Designing an antibody against a uracil-DNA glycosylase-like protein

A proline, just after an aspartate and a glutamate in a loop between helices, marks this site on a uracil-DNA glycosylase-like domain-containing protein. The binder is an antibody Fv, numbered sequentially along each chain. All structures and binding outcomes here are computed estimates, and none has been measured.

Target: MLRGFPPVAAADTHTLILGSFPGEASLAATQYYAHPRNQFWRLLGAVLDEPLAELAYDERLRRVLAHGIGVWDVLAACTREGSLDAAIRNASPNDFASLRAHAPKLAKVCFNGKTAGRFAPVIGAAGYATLVLPSSSPANAMLSFDQKLRLWRDILT

Starting antibody: VH: EVQLVESGGSVVQPGRALRLSCAASGIPISKKVMYWVRQAPGKGLEWLGVIFKLDDATYYADSVKGRFTISRDNSKNTLYLQMNSLRIEDTAVYYCAKFGVGTESGGYGLDVWGQGTTVTVSS VL: QSVLTQPRSVSGSPGQSVTISCTGTSSNIGGGYYVSWYQQHPGKAPKFMIYDVSKRPSGVPDRFSGSKSGNTASLIISGLQAEDEADYYCSSSSSGSLSVFGGGTQLTVL

Predicted structure:
């Protein structure tokens, strides 16, 4: 049974980005989006106009929180061979009802990819604005970085 | 047009301090991530540190951490590098540079550089 | 000391093409991080020439191009001209290092 990470959020967090579940490189490093080919930090850095990918991980989290942005995943636990979302089995979701306790000013929830995006209706019903983003995973070869970035810029709207 | 102009370079003895300035025009420096980079005579480029927007968080290369401090004065649109406990190996041309992001802004990298100011540390 | 390895020097004749390589690891160039290139004439500041591996800032001639394969990025200069004689630096991000420069390559136009 694989277990995900706790949310990265603060009292002033107004926007949360949810992935599906940490990949193998991320689990090994105990870091969100640790695979060097994952575009998360580069996309978010471009959105925020900051060199996030060049920072040490702890400093990336500090910058994200300084911008009022949090990071989490939709799944708390699963079984999986490899790192692909399609291989996820026996999944247990995180407790989304707890989002207000983690970040009482939270107003918007963005979903990194379609797997996480399946939770958008339930999160929207809870009163949050929702946005499904093209996945930052290297497996998403359908869009160029610039095409993804145009959509990712809506994180700030 | 964005322009950066460094000043304050001089000849100083080891152990002394020196403050460099980087005057910016064409942008409000408070809204940009700014770098200091140096180049010793006949050597390559070495980044020294960076100051971020919003909270002015700073990060430094190990070679200068604890000795160098980056700050800025937004009312003067000026970036500073305070250099303490100078060593002979700190002899270099010092550049300030602006970070740029995204394809619509023309790059992800150090897109604008000043002309540099020379610091010579010798006894 | 640089994690990005460049040849110390390359040379070419006017009108020829030259390639300057920049070899890193799977943690930087090979891992999908951006690569940029800078040109520096003697006594002058570096000039931003290539970003995002292969894109040119406004005002950079189209005879400058960039590419990447595996852990190696390349700057290609076609139609070589005398004013291209300069030092060239690659840069890529690496975890925990905000700007990692290659050691530089001296281009001589013969």
């Amino acid at each position: 049974m694989l277990r995900g990470f706790p949310p990265v959020a603060a009292a002033d967090t107004h926007t949360l980005i949810l992935g599906s579940f940490p990949g193998e490189a991320s689990l090994a490093a105990t870091q969100y989006y640790a695979h060097p080919r994952n575009q998360f930090w580069r996309l978010l850095g471009a959105v925020l106009d900051e060199p996030l990918a060049e920072l040490a991980y702890d400093e990336r989290l500090r910058r994200v929180l300084a911008h009022g942005i949090g990071v989490w995943d939709v799944l708390a636990a699963c079984t999986r061979e490899g790192s692909l979302d399609a291989a996820i089995r026996n999944a247990s979701p995180n407790d989304f009802a707890s989002l207000r306790a983690h970040a009482p000013k939270l107003a918007k929830v963005c979903f990194n990819g379609k797997t996480a995006g399946r939770f958008a209706p339930v999160i929207g019903a809870a009163g949050y604005a929702t946005l499904v983003l093209p996945s930052s995973s290297p497996a998403n070869a359908m869009l160029s970085f610039d095409q993804k970035l145009r959509l990712w810029r809506d994180i700030l709207t | 047009e964005v322009q950066l102009v460094e000043s304050g370079g001089s000849v100083v003895q080891p152990g002394r301090a020196l403050r460099l300035s980087c005057a910016a025009s064409g942008i409000p420096i408070s809204k940009k991530v700014m770098y200091w980079v140096r180049q010793a005579p006949g050597k390559g480029l070495e980044w020294l540190g960076v100051i971020f927007k919003l909270d002015d968080a700073t990060y430094y290369a190990d070679s200068v951490k604890g000795r160098f401090t980056i700050s800025r004065d937004n009312s003067k649109n000026t970036l500073y590098l305070q250099m303490n406990s100078l060593r002979i190996e700190d002899t270099a041309v010092y550049y300030c540079a602006k970070f740029g992001v995204g394809t619509e802004s023309g790059g992800y990298g150090l897109d604008v550089w000043g002309q540099g100011t020379t610091v010579t540390v010798s006894s | 000391q640089s994690v990005l390895t460049q040849p110390r020097s390359v040379s070419g004749s006017p009108g020829q093409s030259v390639t300057i390589s920049c070899t890193g690891t799977s943690s930087n160039i090979g891992g999908g991080y951006y690569v940029s290139w800078y040109q520096q004439h003697p006594g002058k500041a570096p000039k931003f020439m290539i970003y995002d591996v292969s894109k040119r800032p406004s005002g950079v001639p189209d005879r400058f191009s960039g590419s990447k394969s595996g852990n190696t990025a390349s700057l290609i200069i076609s139609g070589l001209q005398a004013e291209d004689e300069a030092d060239y630096y690659c840069s890529s991000s690496s975890s925990g290092s905000l700007s990692v420069f290659g050691g530089g390559t001296q281009l001589t136009v013969l």

At the start, heavy V33, F52 and F99 rest against target E50 and that proline, P51. Heavy D55 forms a salt bridge with target R63, while the light chain reaches target R42, E54 and D146. Each mutant is compared with the parent sequence, the best design so far.

1. Q: Heavy E104D with light S93D: good idea or bad idea for binding? A: Bad idea; predicted binding drops sharply. In the parent, heavy E104 grazes target R150 and light S93 lies against target E54. An aspartate beside that glutamate could be repelled, but the mutant has no reliable modelled placement, so the cause is uncertain.

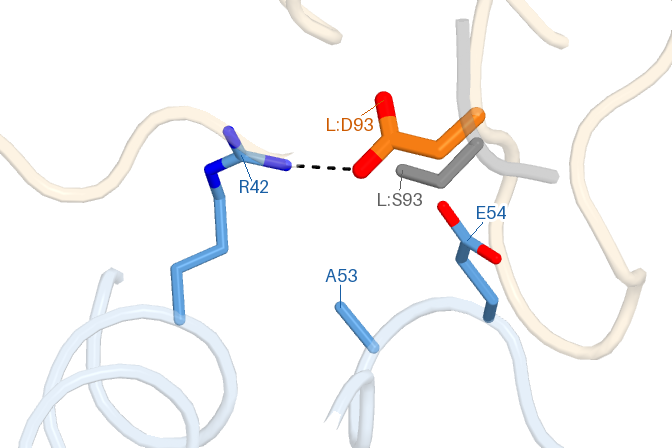
Light S93D near target R42, A53 and E54, with the old side chain gray, the new one orange and target residues blue. Throughout, dashed lines are the polar contacts of just the one model drawn; the text counts only contacts that most of the models share.

2. Q: Do heavy K53E and light Y34K make the antibody stick better? A: No, they make predicted binding much worse. Heavy K53 hydrogen-bonds to the backbone of target L48 and lies against E50, while light Y34 leans on target R42. The model cannot place the mutant confidently. Both changes put like charges together, which may explain the loss.

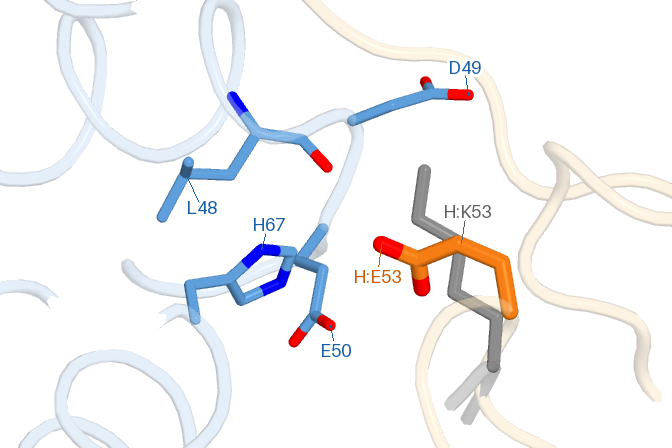
Heavy K53E beside target L48, D49, E50 and H67.

3. Q: What's the verdict on light Y34H with light S94A? A: Favourable: predicted binding improves. The smaller histidine only brushes target R42, where tyrosine packed, and alanine gives up serine's faint touch on target E54. Light S93 gains a hydrogen bond to E54, while heavy V101 leaves target A46 and D49. These contacts do not clearly explain the gain. Both changes enter the parent sequence.

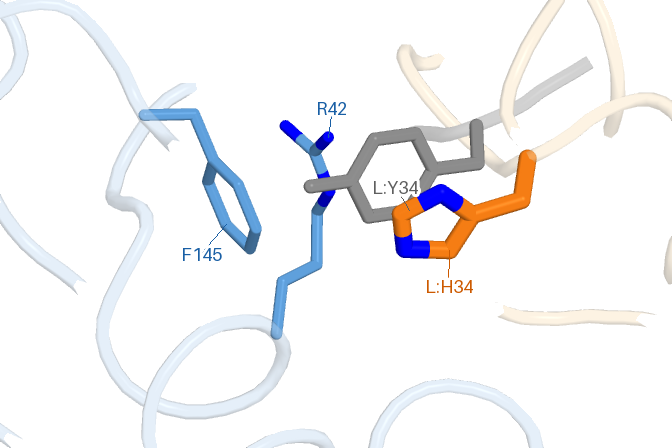
Light Y34H near target R42 and F145.

4. Q: Do heavy G100D, light G31L and light G32E reduce binding? A: Yes, the predicted reduction is large. Heavy G100 skims target D49, light G31 skims target P36, and light G32 has no lasting contact. No dependable complex emerges for the mutant. Replacing three glycines may crowd or stiffen the loops, and the new aspartate could repel target D49.

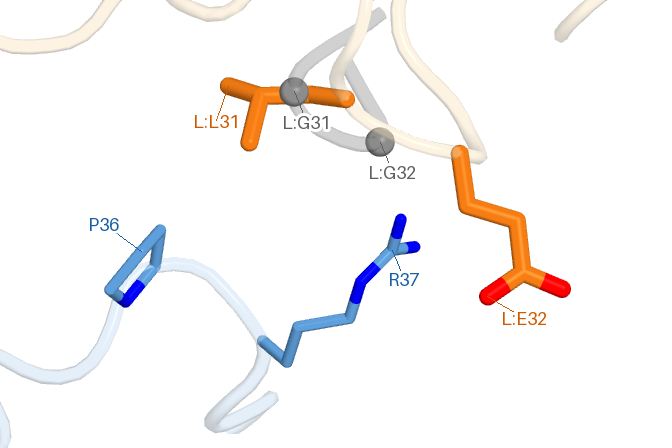
Light G31L and G32E near target P36 and R37.

5. Q: Do heavy F99L, heavy E104T and light L98Y undermine what the parent does well? A: No, the mutant keeps pace in the prediction. Heavy F99 covers target D49, E50 and P51; the smaller leucine keeps only P51. Heavy 104 trades a glancing contact with target R153 for one with F145, and light 98 moves from target E54 to L55. The antibody shifts, and heavy V33 loses its packing while heavy V101 regains target A46 and D49, perhaps compensating. The parent stays.

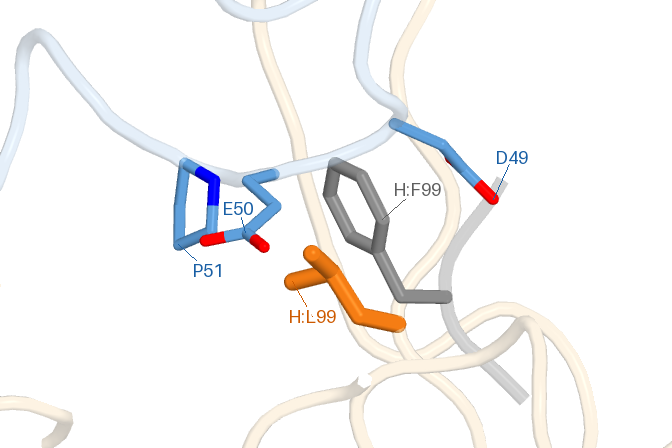
Heavy F99L beside target D49, E50 and P51.

6. Q: Do heavy V33I and light K55S help or hurt? A: They hurt badly, by the computed estimate. Heavy V33 touches target E50 and P51, but the larger isoleucine holds only P51. Serine removes light K55's salt bridge to target D146. The antibody repositions, giving heavy K53 a salt bridge to target D49 but costing heavy F52, Y59 and F99 some packing. The extra methyl group may disturb a snug fit, though the two effects cannot be separated.

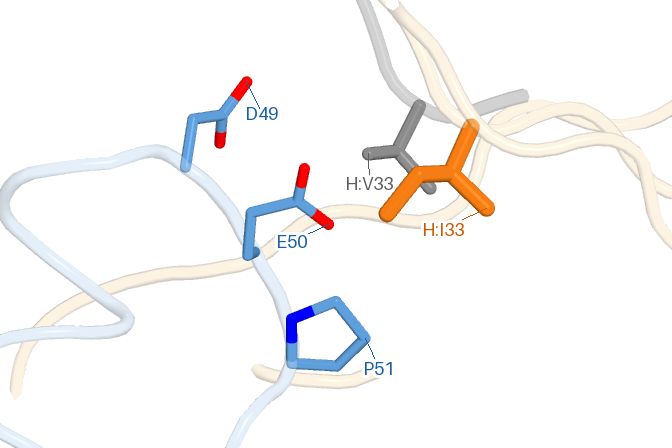
Heavy V33I beside target D49, E50 and P51.

7. Q: Heavy F99Q, heavy Y108N and light S93I: good idea or bad? A: Bad; predicted affinity falls steeply. The parent's heavy F99 and Y108 both press on target P51, and light S93 hydrogen-bonds to target E54. The mutant finds no convincing placement. Polar amides probably cover proline less well than aromatic rings do, and isoleucine's side chain cannot hydrogen-bond.

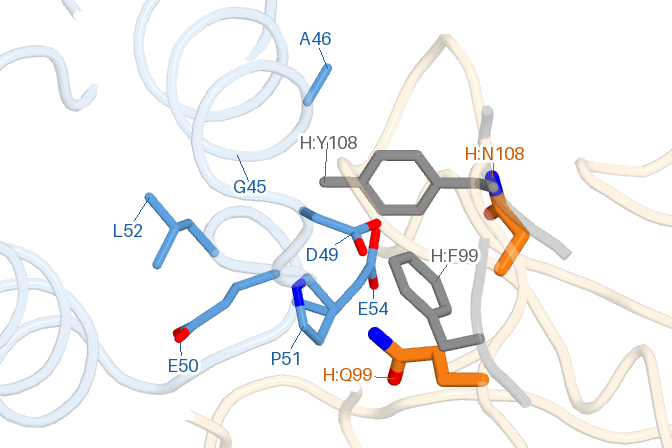
Heavy F99Q and Y108N near target D49, E50, P51 and E54.

8. Q: Would heavy Y59R with light S93D give a tighter hold? A: No, modelled binding is far weaker. Heavy Y59 packs against target L55 and E59 and hydrogen-bonds to the latter; arginine hardly reaches E59 despite its opposite charge. Light D93 replaces a hydrogen bond to target E54 with a close approach of like charges. Heavy Y35 gains a hydrogen bond to E54, but lost packing and repulsion may outweigh it.

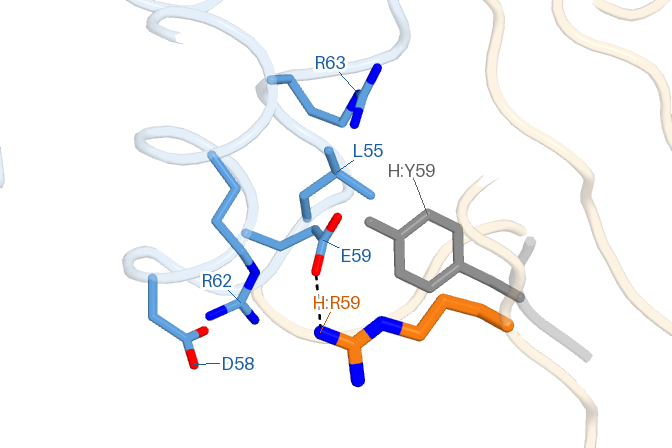
Heavy Y59R near target L55, E59 and R63.

9. Q: What's the verdict on heavy T103E? A: Favourable, with stronger predicted binding. Neither threonine nor glutamate holds a steady contact with the target, so contacts do not explain this. Longer-range attraction to the target's arginines is one possibility. The change joins the parent sequence.

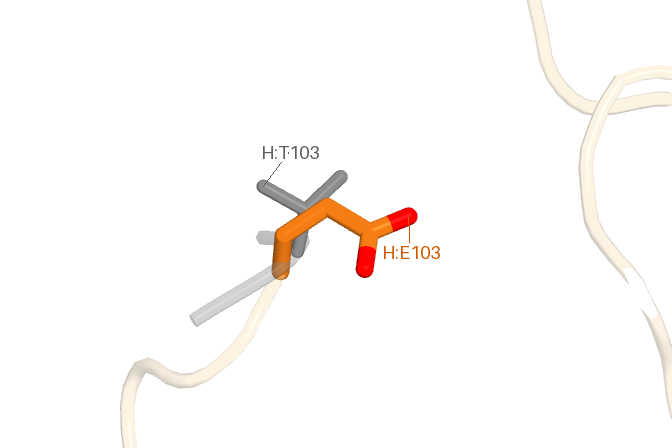
Heavy T103E, with no target residue close enough to draw.

10. Q: Do heavy Y59L, heavy G109I and light S93D reduce binding? A: No, they are predicted to increase it. Heavy L59 still packs on target E59 but loses tyrosine's hydrogen bond and its contact with target L55. Heavy 109 has no steady contact before or after. Light 93 moves from target E54 to a salt bridge with R42, so this aspartate's value seems to depend on its surroundings. Heavy E103 now pairs with target R153, and heavy G106's backbone bonds to R42, while light K55 loses its bridge to target D146. No single change can be credited, and all three are kept.

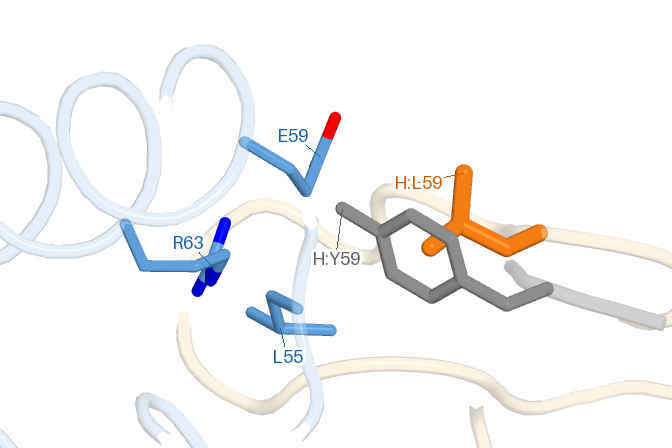
Heavy Y59L near target L55, E59 and R63.

11. Q: Do heavy F52Y, heavy G107A and light Y33K undermine the parent's strengths? A: Yes, severely, in the model. Heavy Y52 keeps phenylalanine's contacts with target P51, L55 and R63, and heavy 107 still grazes target R42. Light 33 loses its faint touch on R42, possibly through repulsion. The larger losses lie elsewhere and may account for the fall: heavy E103's bridge to target R153, heavy L59's packing on target E59 and light S95's hydrogen bond to target R60.

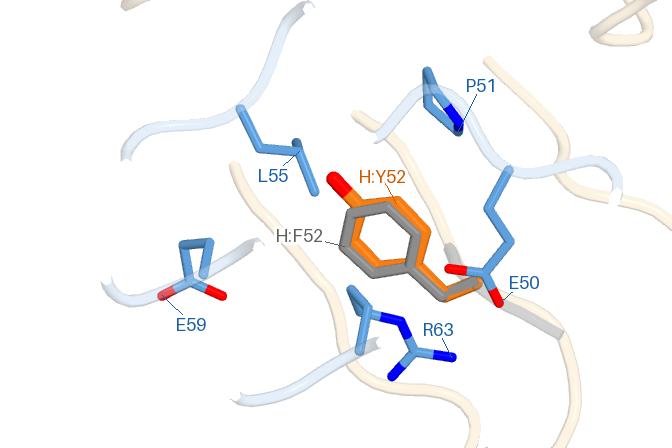
Heavy F52Y among target E50, P51, L55, E59 and R63.

12. Q: Do heavy L59D, light S92R and light D93N help or hurt? A: They hurt, with a large predicted loss. Heavy 59 leaves target E59, plausibly repelled, and light 92 loses its slight contact with target E54. Neutral light N93 rests on E54 instead of forming a salt bridge with target R42. Heavy Y35 and light S97 also lose hydrogen bonds to E54, and a new bridge from heavy K32 to target D49 apparently cannot compensate.

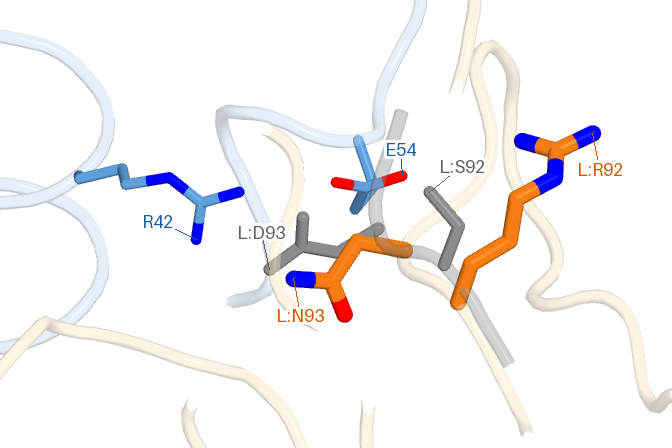
Light D93N and S92R near target R42 and E54.

13. Q: Heavy S105T: good idea or bad idea? A: Neither, really; predicted binding holds steady. Both small hydroxyl side chains only brush target R42 and F145. Light S95 loses its hydrogen bond to target R60, suggesting that this bond alone matters little. The parent is retained.

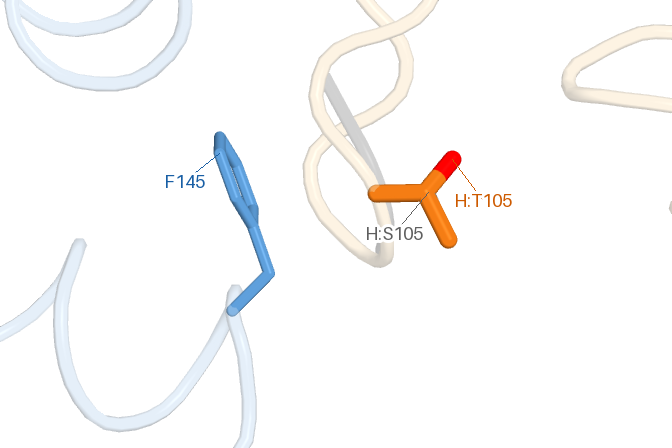
Heavy S105T near target F145.

14. Q: Do heavy D55I and heavy S105F make the antibody stick better? A: No, binding is expected to be much worse. Isoleucine cannot make heavy D55's salt bridge with target R63, and phenylalanine adds bulk where serine skims target R42 and F145. Either could be responsible, since the mutant yields no trustworthy complex.

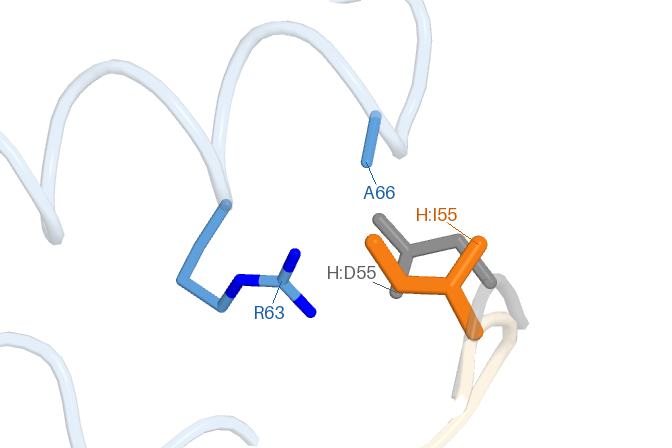
Heavy D55I near target R63 and A66.

The best design is mutant 10, carrying heavy Y59L, T103E and G109I and light Y34H, S93D and S94A. Its interface is modelled confidently, and its predicted binding is far better than at the start.

Final antibody: VH: EVQLVESGGSVVQPGRALRLSCAASGIPISKKVMYWVRQAPGKGLEWLGVIFKLDDATLYADSVKGRFTISRDNSKNTLYLQMNSLRIEDTAVYYCAKFGVGEESGGYILDVWGQGTTVTVSS VL: QSVLTQPRSVSGSPGQSVTISCTGTSSNIGGGYHVSWYQQHPGKAPKFMIYDVSKRPSGVPDRFSGSKSGNTASLIISGLQAEDEADYYCSSDASGSLSVFGGGTQLTVL

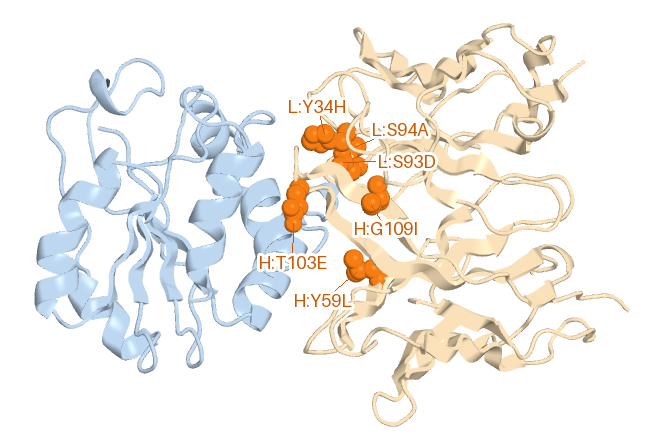
The final complex, with the target pale blue, the antibody pale orange and side chains that differ from the start as orange spheres.

For this target, the predictions favor nonpolar cover over target P51, supplied by heavy V33, F52, F99 and Y108; leucine is tolerated at heavy 99 in one combination. They favor acids at heavy 55, heavy 103 and light 93, facing target R63, R153 and R42 respectively. Heavy K53 suits the acidic loop, and an uncharged side chain at heavy 59 packs on target E59. Target E54 takes hydrogen bonds from heavy Y35 and light G96, S97 and S99.

The predictions discourage like charges near target D49, E50, E54 or R42, small polar replacements for the rings over target P51, and replacing several interface glycines at once. These warnings come from combined changes, so each remains an inference.